The target is the bacterial ATP-dependent Clp protease adapter protein ClpS.

Target sequence: MSQNDQQGDVATQKKSKTKAQKPRLFKVIFHNDDYTTMEFVVRALEVIFNKSPAEATQIMLRIHKRGQGVAGVYSREVAETKVHQTKEWARQEGHPLMVTMEPE

Starting minibinder sequence: MSEDLKDFLKRFLARAAGSEEDKEEVLEFLEFLLEDVEDDEEARALFREAKRAIISMFENRDRSEEALERLADALAALYEIKWRREKEAEEEER

Backbone model:
Amino acid sequence: MSQNDQQGDVATQKKSKTKAQKPRLFKVIFHNDDYTTMEFVVRALEVIFNKSPAEATQIMLRIHKRGQGVAGVYSREVAETKVHQTKEWARQEGHPLMVTMEPE
Amino acid sequence: MSEDLKDFLKRFLARAAGSEEDKEEVLEFLEFLLEDVEDDEEARALFREAKRAIISMFENRDRSEEALERLADALAALYEIKWRREKEAEEEER
Repeated sequence: MSQNDQQGDVATQKKSKTKAQKPRLFKVIFHNDDYTTMEFVVRALEVIFNKSPAEATQIMLRIHKRGQGVAGVYSREVAETKVHQTKEWARQEGHPLMVTMEPE
Repeated sequence: MSEDLKDFLKRFLARAAGSEEDKEEVLEFLEFLLEDVEDDEEARALFREAKRAIISMFENRDRSEEALERLADALAALYEIKWRREKEAEEEER
């Protein structure tokens, strides 16, 4: 095991600075479907991904035109959180929006 | 996505206040719509029409229902050109 935190407790080891390494970034990707509204997508991009109204609208239209679009690029943990928040909000609003992440 | 693009665009435009920042955002969005269809004469004509309407909306406060409707129509038409060209290209490669 290459992980220092195998004792099963989350990040209790603040001294787990193992090495200076280039952080890997992840793209968060929205996927188009026939049921999610344009309004929800723009609102999610504004609120969760901190996009301006114009930029959120541009991203939304790219998703619509190209079948998918990048909502943002973040560290792994931040991307995971944003994917989860977006999926949860979409489900609460009744939208089947598919959100994924992948390395940049 | 479900929702009429024109109805969405009318709400987007209605949110724009009269500030210079709002004008810049709407113009930036117009530039985005022309992207990838700059060689299309109809797209360029729609771009010029929309640009004049945006400038009038902010400089002359031309925010009547008719003006907003006409602007949203031009923006939606420009987007439809992008959409149709992309779909046609995909079908031709098939």

All structures and binding outcomes here are computed estimates, and none has been tested by experiment.

What happens when the starting binder takes the mutation Leu5Phe?

The candidate is predicted to bind worse, so the starting design stays as the reference, the best design so far. Leu5, in the binder's first helix, rests against the target's Met38. Phenylalanine keeps that contact and also reaches target Leu61, but binder Phe12 loses touch with target Ala54. The larger ring may shift how the helix sits.

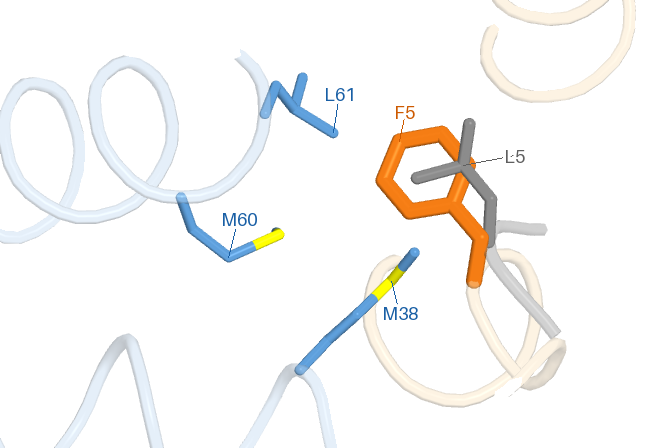
Leu5Phe beside target Met38, Met60 and Leu61, with the old side chain in gray, the new one in orange and target residues in blue. Here and below, any dashes link polar atoms that lie close in one sampled model; a bond that most other predictions lack is treated as absent in the text.

How does the binder fare with Phe29Ser, Phe32Val and Tyr79Arg together?

The predicted effect is strongly negative, and the candidate cannot be placed reliably on the target. In the reference, all three aromatic rings, from the second and fourth helices, meet the target's Leu61, and Tyr79 also hydrogen-bonds to target His64. Smaller or charged replacements probably dismantle this hydrophobic cluster, though their separate effects are unknown.

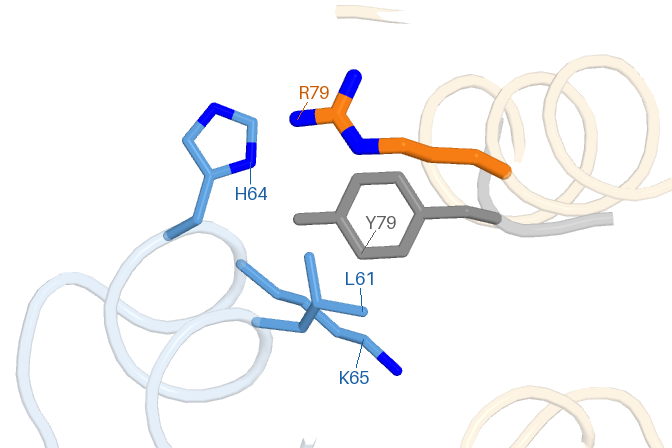
Tyr79Arg near target Leu61, His64 and Lys65, with the variant laid onto the earlier design's pose.

What does Met1Phe do at the binder's N-terminus?

It is predicted to be tolerated, with no real gain, and the reference stands. Met1 sits in a pocket lined by target residues including Met38, Val41, Met60 and Ile63, while its backbone hydrogen-bonds to Asn32 and Asp33. Phenylalanine preserves those bonds, gives up target Thr37 and reaches Leu97. The pocket appears to accept either large hydrophobic side chain.

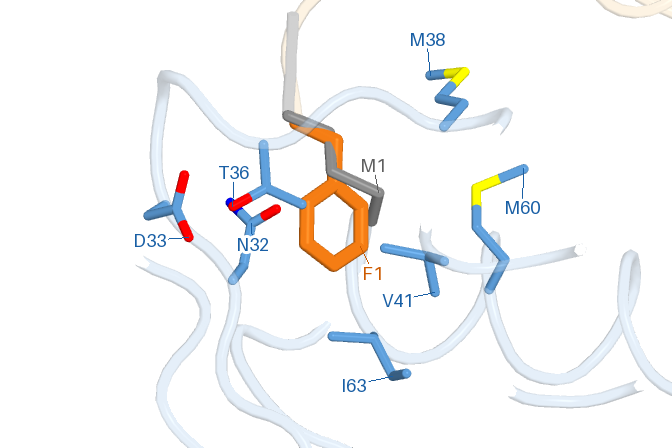
Met1Phe among target Asn32, Asp33, Thr36, Met38, Val41, Met60 and Ile63.

What comes of combining Ser2Gly, Leu5Phe and Glu28Met?

This candidate underperforms in silico. Ser2 lies against the target's Tyr35 and hydrogen-bonds to its backbone. Glycine loses both interactions, although its own backbone bonds to target Asp34 and Thr36. Phe5 again reaches target Leu61, and position 28 only grazes Gln58 with either side chain. Leu5Phe is unfavorable by itself, so it could account for the result.

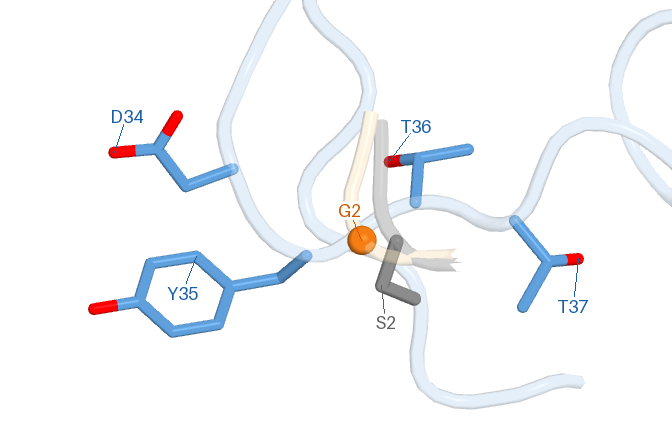
Ser2Gly beside target Asp34, Tyr35, Thr36 and Thr37.

And if the mutations are Phe12Ile, Glu25Arg and Tyr79Ile?

The set is predicted to be severely damaging, and no dependable bound arrangement emerges. In the reference, Phe12 covers the target's Pro53 and Ala54, Glu25 also touches Ala54, and Tyr79 engages Leu61 and His64. Isoleucine is hydrophobic but lacks a ring's reach and tyrosine's hydroxyl. That may matter, as may the charge reversal at position 25.

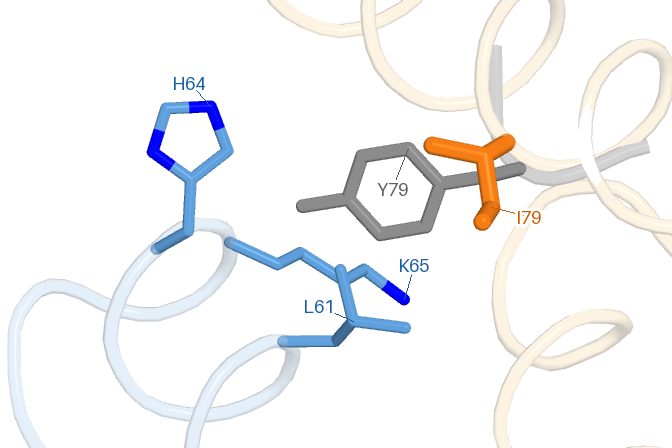
Tyr79Ile near target Leu61, His64 and Lys65.

How does Glu86Asp affect the fourth helix's contact with the target?

Predicted binding is essentially unchanged, and the mutation is not kept. Glu86 touches the target's Lys65 and forms a salt bridge with it. The shorter aspartate does the same and also pairs with target Arg66. The added pairing may count for little because water competes for charged groups at a protein's surface.

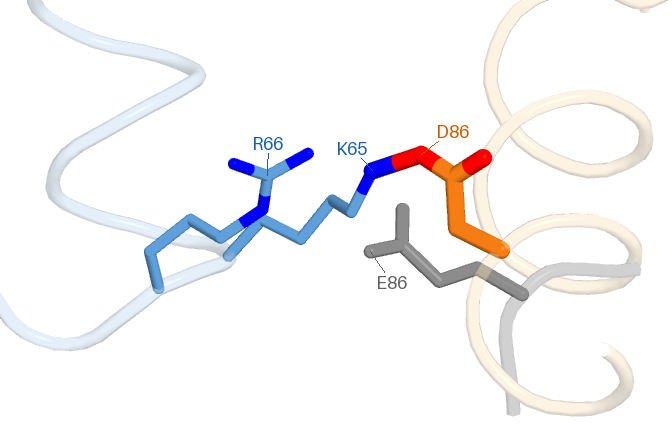
Edit Glu86Asp beside target Lys65 and Arg66, with the old binder laid onto the new pose.

What is the effect of Phe29Gln on its own?

It is computed to be highly unfavorable, leaving the binder's position on the target uncertain. Phe29, in the second helix, lies against the target's Thr57 and Leu61. Glutamine offers a polar amide in place of that nonpolar ring. Since nothing else changes, this is good evidence that the position needs a hydrophobic side chain, whether for the interface or for the binder's own fold.

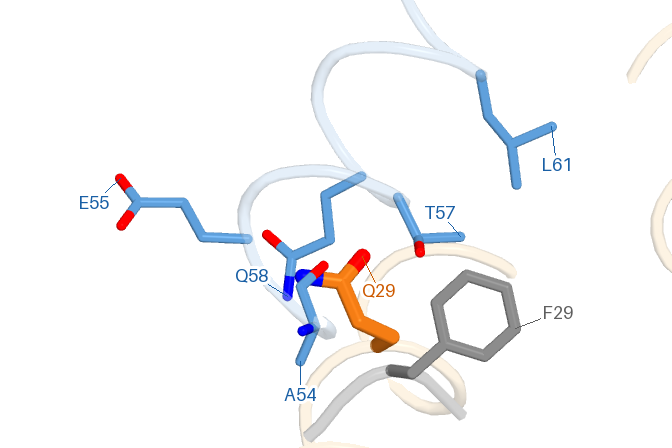
Phe29Gln near target Ala54, Glu55, Thr57, Gln58 and Leu61, with the variant laid onto the earlier design's pose.

Where do Ser2Gly, Glu35Tyr and Asp36Pro leave the design?

They leave it predicted to bind worse. Gly2 keeps the backbone bond to target Thr36 but again loses the interactions with target Tyr35. The binder's positions 35 and 36 lie in a loop that makes no lasting contact with the target before or after. The missing serine hydroxyl is the visible loss, though proline could also strain that loop.

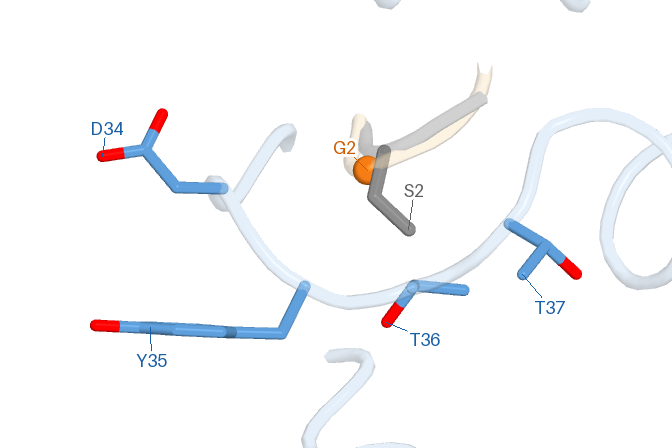
Ser2Gly next to target Asp34, Tyr35, Thr36 and Thr37.

What follows from Glu3Asp, Leu33Gln and Glu35Ile?

The predicted effect is negative. Glu3 hydrogen-bonds to the backbone of the target's Met38 and Glu39, but sits close to Glu39's like charge. Aspartate avoids that close approach and keeps the bond to Met38. Binder position 33 loses its faint contact with target Leu61, and position 35 stays out of the interface. Meanwhile, binder Phe12 leaves target Pro53 and Ala54, and binder Arg15 loses its salt bridge to target Glu46. Loosening of the first helix may outweigh the contacts gained elsewhere.

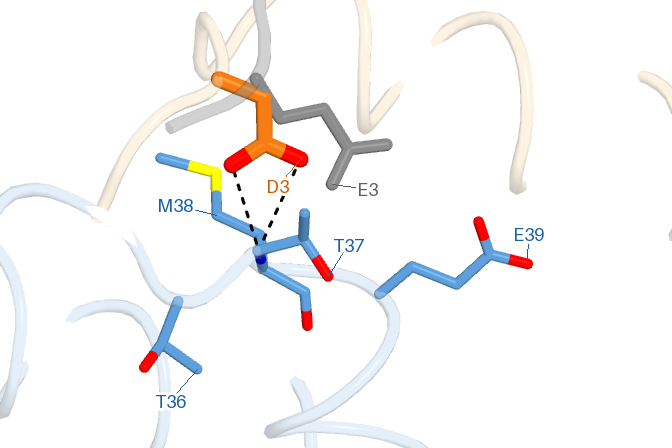
Glu3Asp beside target Thr36, Thr37, Met38 and Glu39.

How do Glu25Leu, Phe32Asn and Glu86Asn compare with the reference?

They underperform by a wide margin in silico. Phe32 spans the target's Gln58, Leu61 and Arg62, whereas the small, polar asparagine only brushes Gln58. Leu25 hardly reaches target Ala54, and neutral Asn86 gives up the salt bridge to Lys65. All three sites lose contact, with the ring at 32 a plausible but unproven main cause.

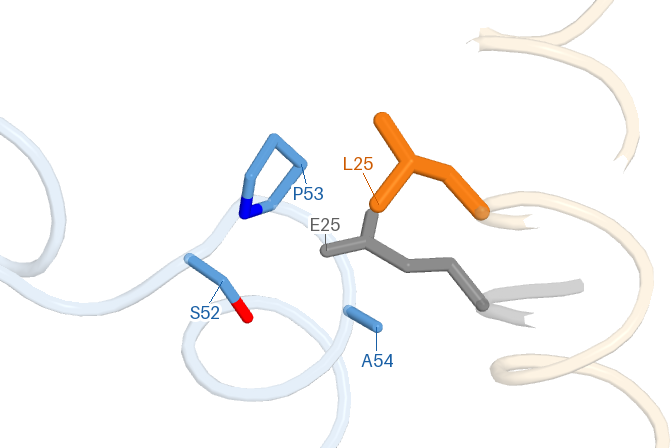
Glu25Leu near target Ser52, Pro53 and Ala54.

What about Ser2Ala, Tyr79Gln and Trp83Leu?

This combination is predicted to bind much worse. Ala2 still touches the target's Tyr35 but has no hydroxyl to bond with its backbone. Gln79 stays against target Leu61 while losing both the contact and the hydrogen bond with His64. Leu83 keeps tryptophan's contact with target Lys65 and adds Arg66. The lost hydrogen bonds at positions 2 and 79 are likely contributors.

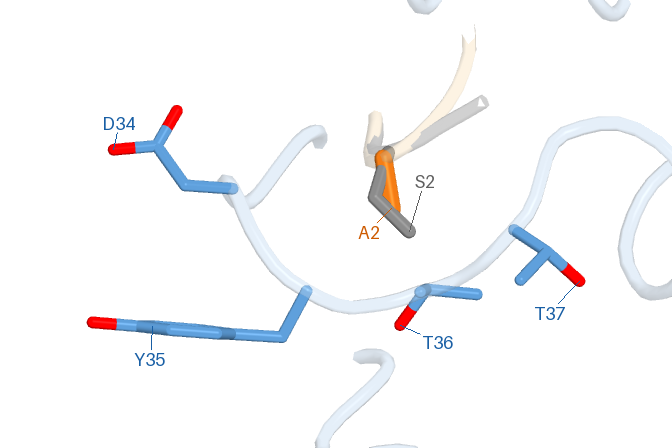
Ser2Ala beside target Asp34, Tyr35, Thr36 and Thr37.

What happens with Met1Phe, Leu9Phe and Trp83Leu in one candidate?

It outperforms the reference in silico and replaces it, carrying all three mutations forward. Phe1 fills the N-terminal pocket as before. Leu9 has no consistent target contact, but Phe9 reaches Leu61, and Leu83 touches target His64 as well as Lys65. Binder Tyr79 gains a hydrogen bond to the backbone of Leu61, and binder Phe12 trades target Pro53 for Thr57. Met1Phe alone is neutral, so the gain probably involves position 9, position 83 or the combination.

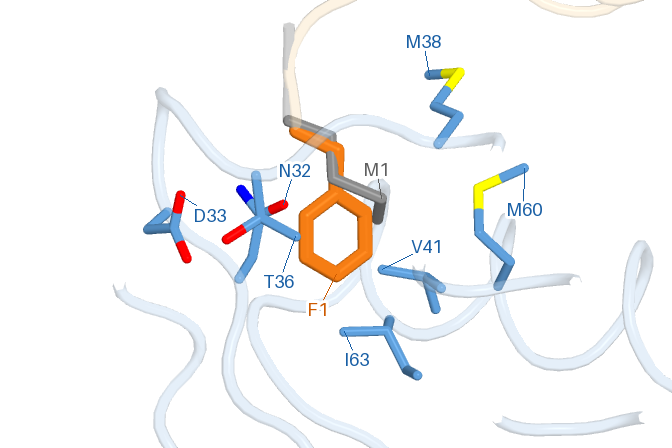
Met1Phe surrounded by target Asn32, Asp33, Thr36, Met38, Val41, Met60 and Ile63.

How does this reference respond to Phe1Leu, Ser2Ala and Glu25Gly?

The change is computed to be unfavorable. Leu1 retains the backbone bonds to the target's Asn32 and Asp33 but falls short of Ile63 and Leu97. Ala2 loses the hydrogen bond to target Tyr35, and Gly25 loses the one to the backbone of Ala54. A less fully occupied pocket and a looser N-terminus would fit the result, though no mutation is isolated here.

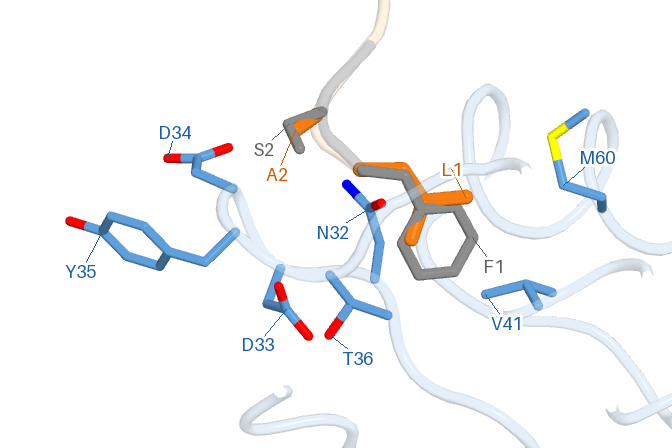
Phe1Leu and Ser2Ala among target Asn32, Asp33, Asp34, Tyr35, Thr36, Val41 and Met60.

What do Phe29Leu, Arg84Glu and Glu86Phe bring?

They are predicted to be highly advantageous, and all three enter the new reference. Leu29 keeps the target's Thr57 but lets go of Gln58 and Leu61; unlike glutamine, it remains hydrophobic. Phe86 exchanges a salt bridge for contact with target Lys65 and Arg66, whose long aliphatic stems can lie against a ring. Position 84 stays clear of the target.

The first helix also changes partners. Binder Arg11 forms a salt bridge with target Glu39, Phe8 touches that same residue and Phe12 returns from Thr57 to Pro53, while Phe9 leaves Leu61. The gain may reflect this broader resettling and cannot be assigned to one mutation.

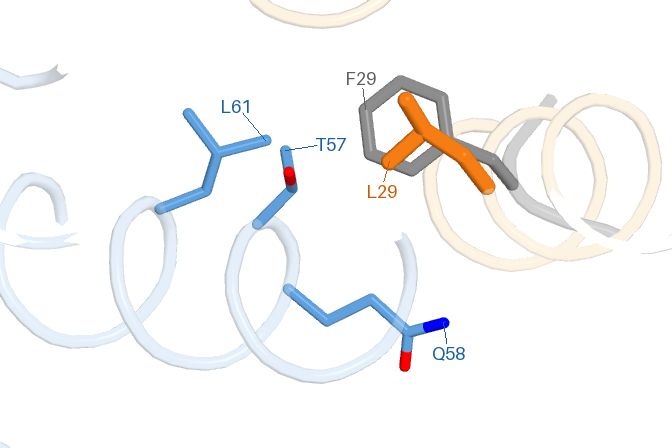
Phe29Leu beside target Thr57, Gln58 and Leu61.

What is the outcome of Phe1Ile, Leu29Ala and Phe32Tyr?

The predicted effect is sharply negative. Ile1 has no stable hold on the target's pocket, and binder Ser2 loses its bonds to target Tyr35 and Thr36. Ala29 gives up target Thr57 and only skims Gln58, while Tyr32 keeps Gln58 and Leu61 but loses Arg62. Isoleucine branches close to the backbone and may fit the pocket poorly, although the other mutations could contribute.

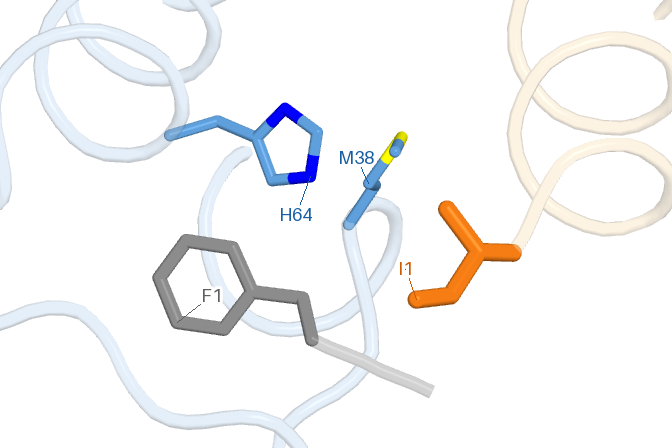
Phe1Ile near target Met38 and His64, with the old binder laid onto the new pose.

How do Ser2Tyr, Glu3Asn and Phe86Glu turn out?

The candidate is predicted to bind far worse. Tyr2 and Asn3 abandon the target's stretch from Tyr35 to Glu39, and the unchanged Phe1 loses its backbone bonds to target Asn32 and Asp33. Glu86 touches target Lys65 and forms a salt bridge with Arg66. A bulky tyrosine may not fit where serine sits, which could pull the whole N-terminus out of place.

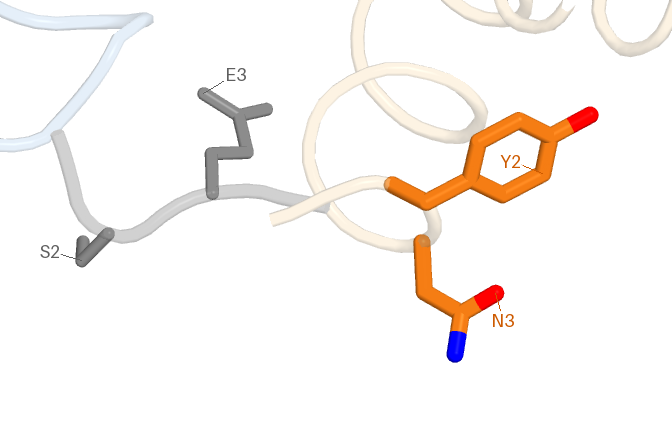
Ser2Tyr and Glu3Asn, with the old binder laid onto the new pose and no target residue close enough to be drawn.

What results from Ser2Thr, Glu25Gln and Tyr79Ala?

Together they are computed to be very unfavorable. Thr2 keeps backbone bonding to the target's Thr36 but, despite its hydroxyl, misses serine's hydrogen bond to Tyr35. Gln25 preserves glutamate's bonds to target Ser52 and Ala54. Ala79 forfeits all of tyrosine's contacts and hydrogen bonds with target Leu61 and His64. That is the most conspicuous loss, and it agrees with the other candidates lacking Tyr79, though each carries additional mutations.

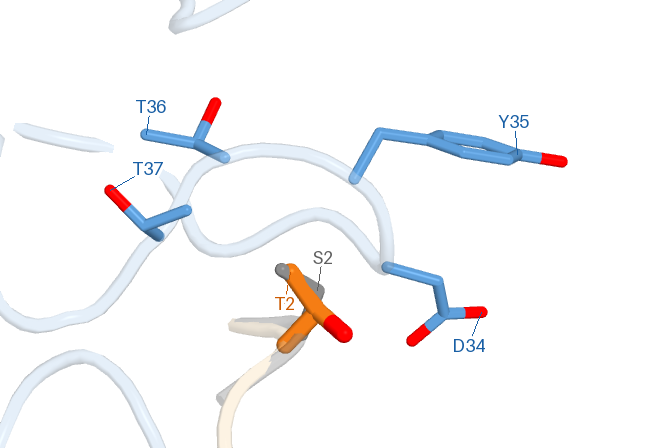
Ser2Thr beside target Asp34, Tyr35, Thr36 and Thr37.

What does Glu3Gly do by itself?

It is predicted to bind better and becomes the reference. Glycine gives up glutamate's hydrogen bonds to the backbone of the target's Met38 and Glu39, and scarcely meets Met38. Binder Glu25 and Glu28 also lose bonds to target Ser52 and Gln58, respectively. However, the negative charge beside target Glu39 is gone. Relief of that repulsion may help, as may extra backbone freedom next to the pocket. Aspartate and asparagine here come only in mixed candidates, so they cannot distinguish these explanations.

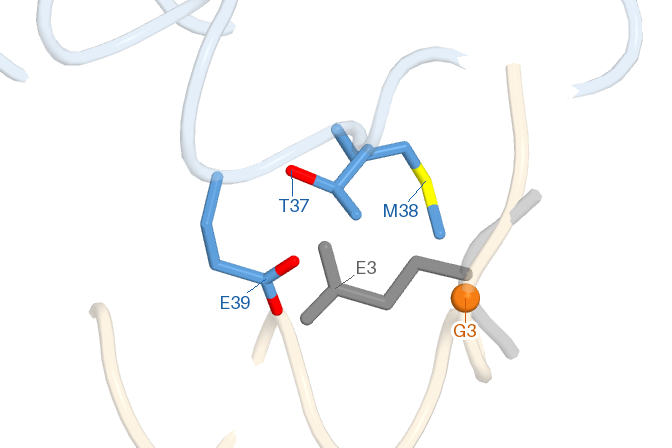
Glu3Gly beside target Thr37, Met38 and Glu39.

And what does Glu25Gly do by itself?

It is predicted to be tolerated without improvement, so the reference keeps Glu25. The glutamate touches the target's Ala54 and hydrogen-bonds to its backbone. Glycine makes only marginal contact there, while binder Leu29 picks up target Gln58. This side chain seems to contribute little, suggesting that the earlier candidate containing Glu25Gly suffers mainly from its mutations at positions 1 and 2.

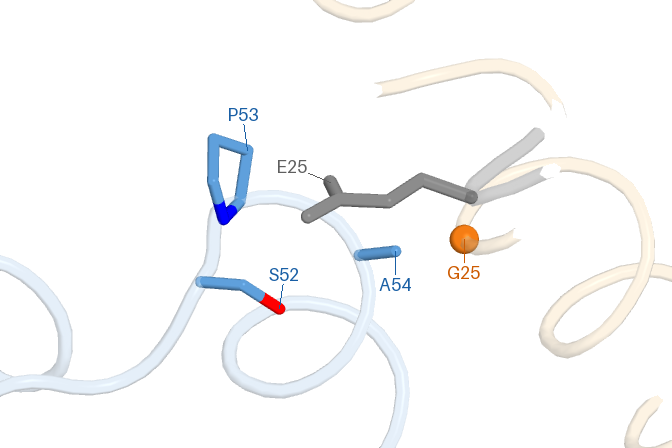
Glu25Gly near target Ser52, Pro53 and Ala54.

Which design comes out best overall?

It is the reference carrying Met1Phe, Glu3Gly, Leu9Phe, Phe29Leu, Trp83Leu, Arg84Glu and Glu86Phe. It is predicted to bind far better than the starting design, and its interface is modeled with confidence.

Final sequence: FSGDLKDFFKRFLARAAGSEEDKEEVLELLEFLLEDVEDDEEARALFREAKRAIISMFENRDRSEEALERLADALAALYEIKLERFKEAEEEER

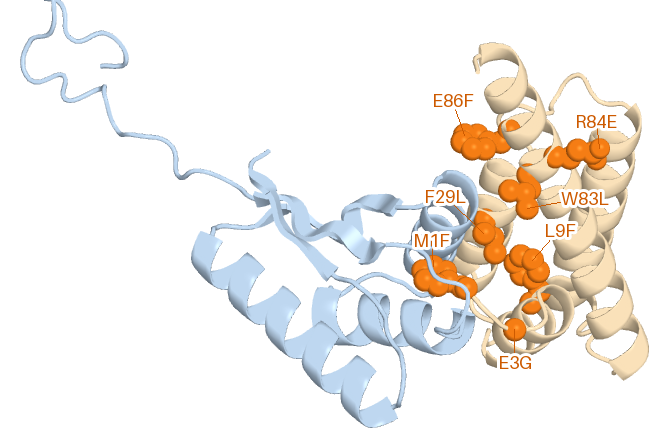
The whole final complex, with the target in pale blue, the binder in pale orange and side chains that differ from the start as orange spheres.

What does ClpS want from a binder?

The predictions favor an N-terminal phenylalanine or methionine in the pocket formed by target Met38, Val41, Met60 and Ile63, with its backbone bonded to Asn32 and Asp33. Serine at position 2 supports this anchor through target Tyr35, and glycine is preferred to glutamate at position 3.

Along the first helix, the favored design places Leu5 and Phe8 against target Met38, Phe12 over Pro53 and Ala54, and Arg11 and Arg15 opposite Glu39 and Glu46. It keeps a hydrophobic leucine at 29 against target Thr57, with Phe32 and Tyr79 around Leu61 and the tyrosine also bonded to His64. Nonpolar Leu83 and Phe86 appear to suit target Lys65 and, for Phe86, Arg66, while position 25 can do without its side chain.

The clearest things to avoid, according to the predictions, are a polar residue at 29 and phenylalanine at 5. Evidence from combined mutations also argues against leucine or isoleucine at 1 and against replacing Ser2, Phe32 or Tyr79. Added contacts alone do not ensure better predicted binding, and removing a poorly placed side chain can improve it.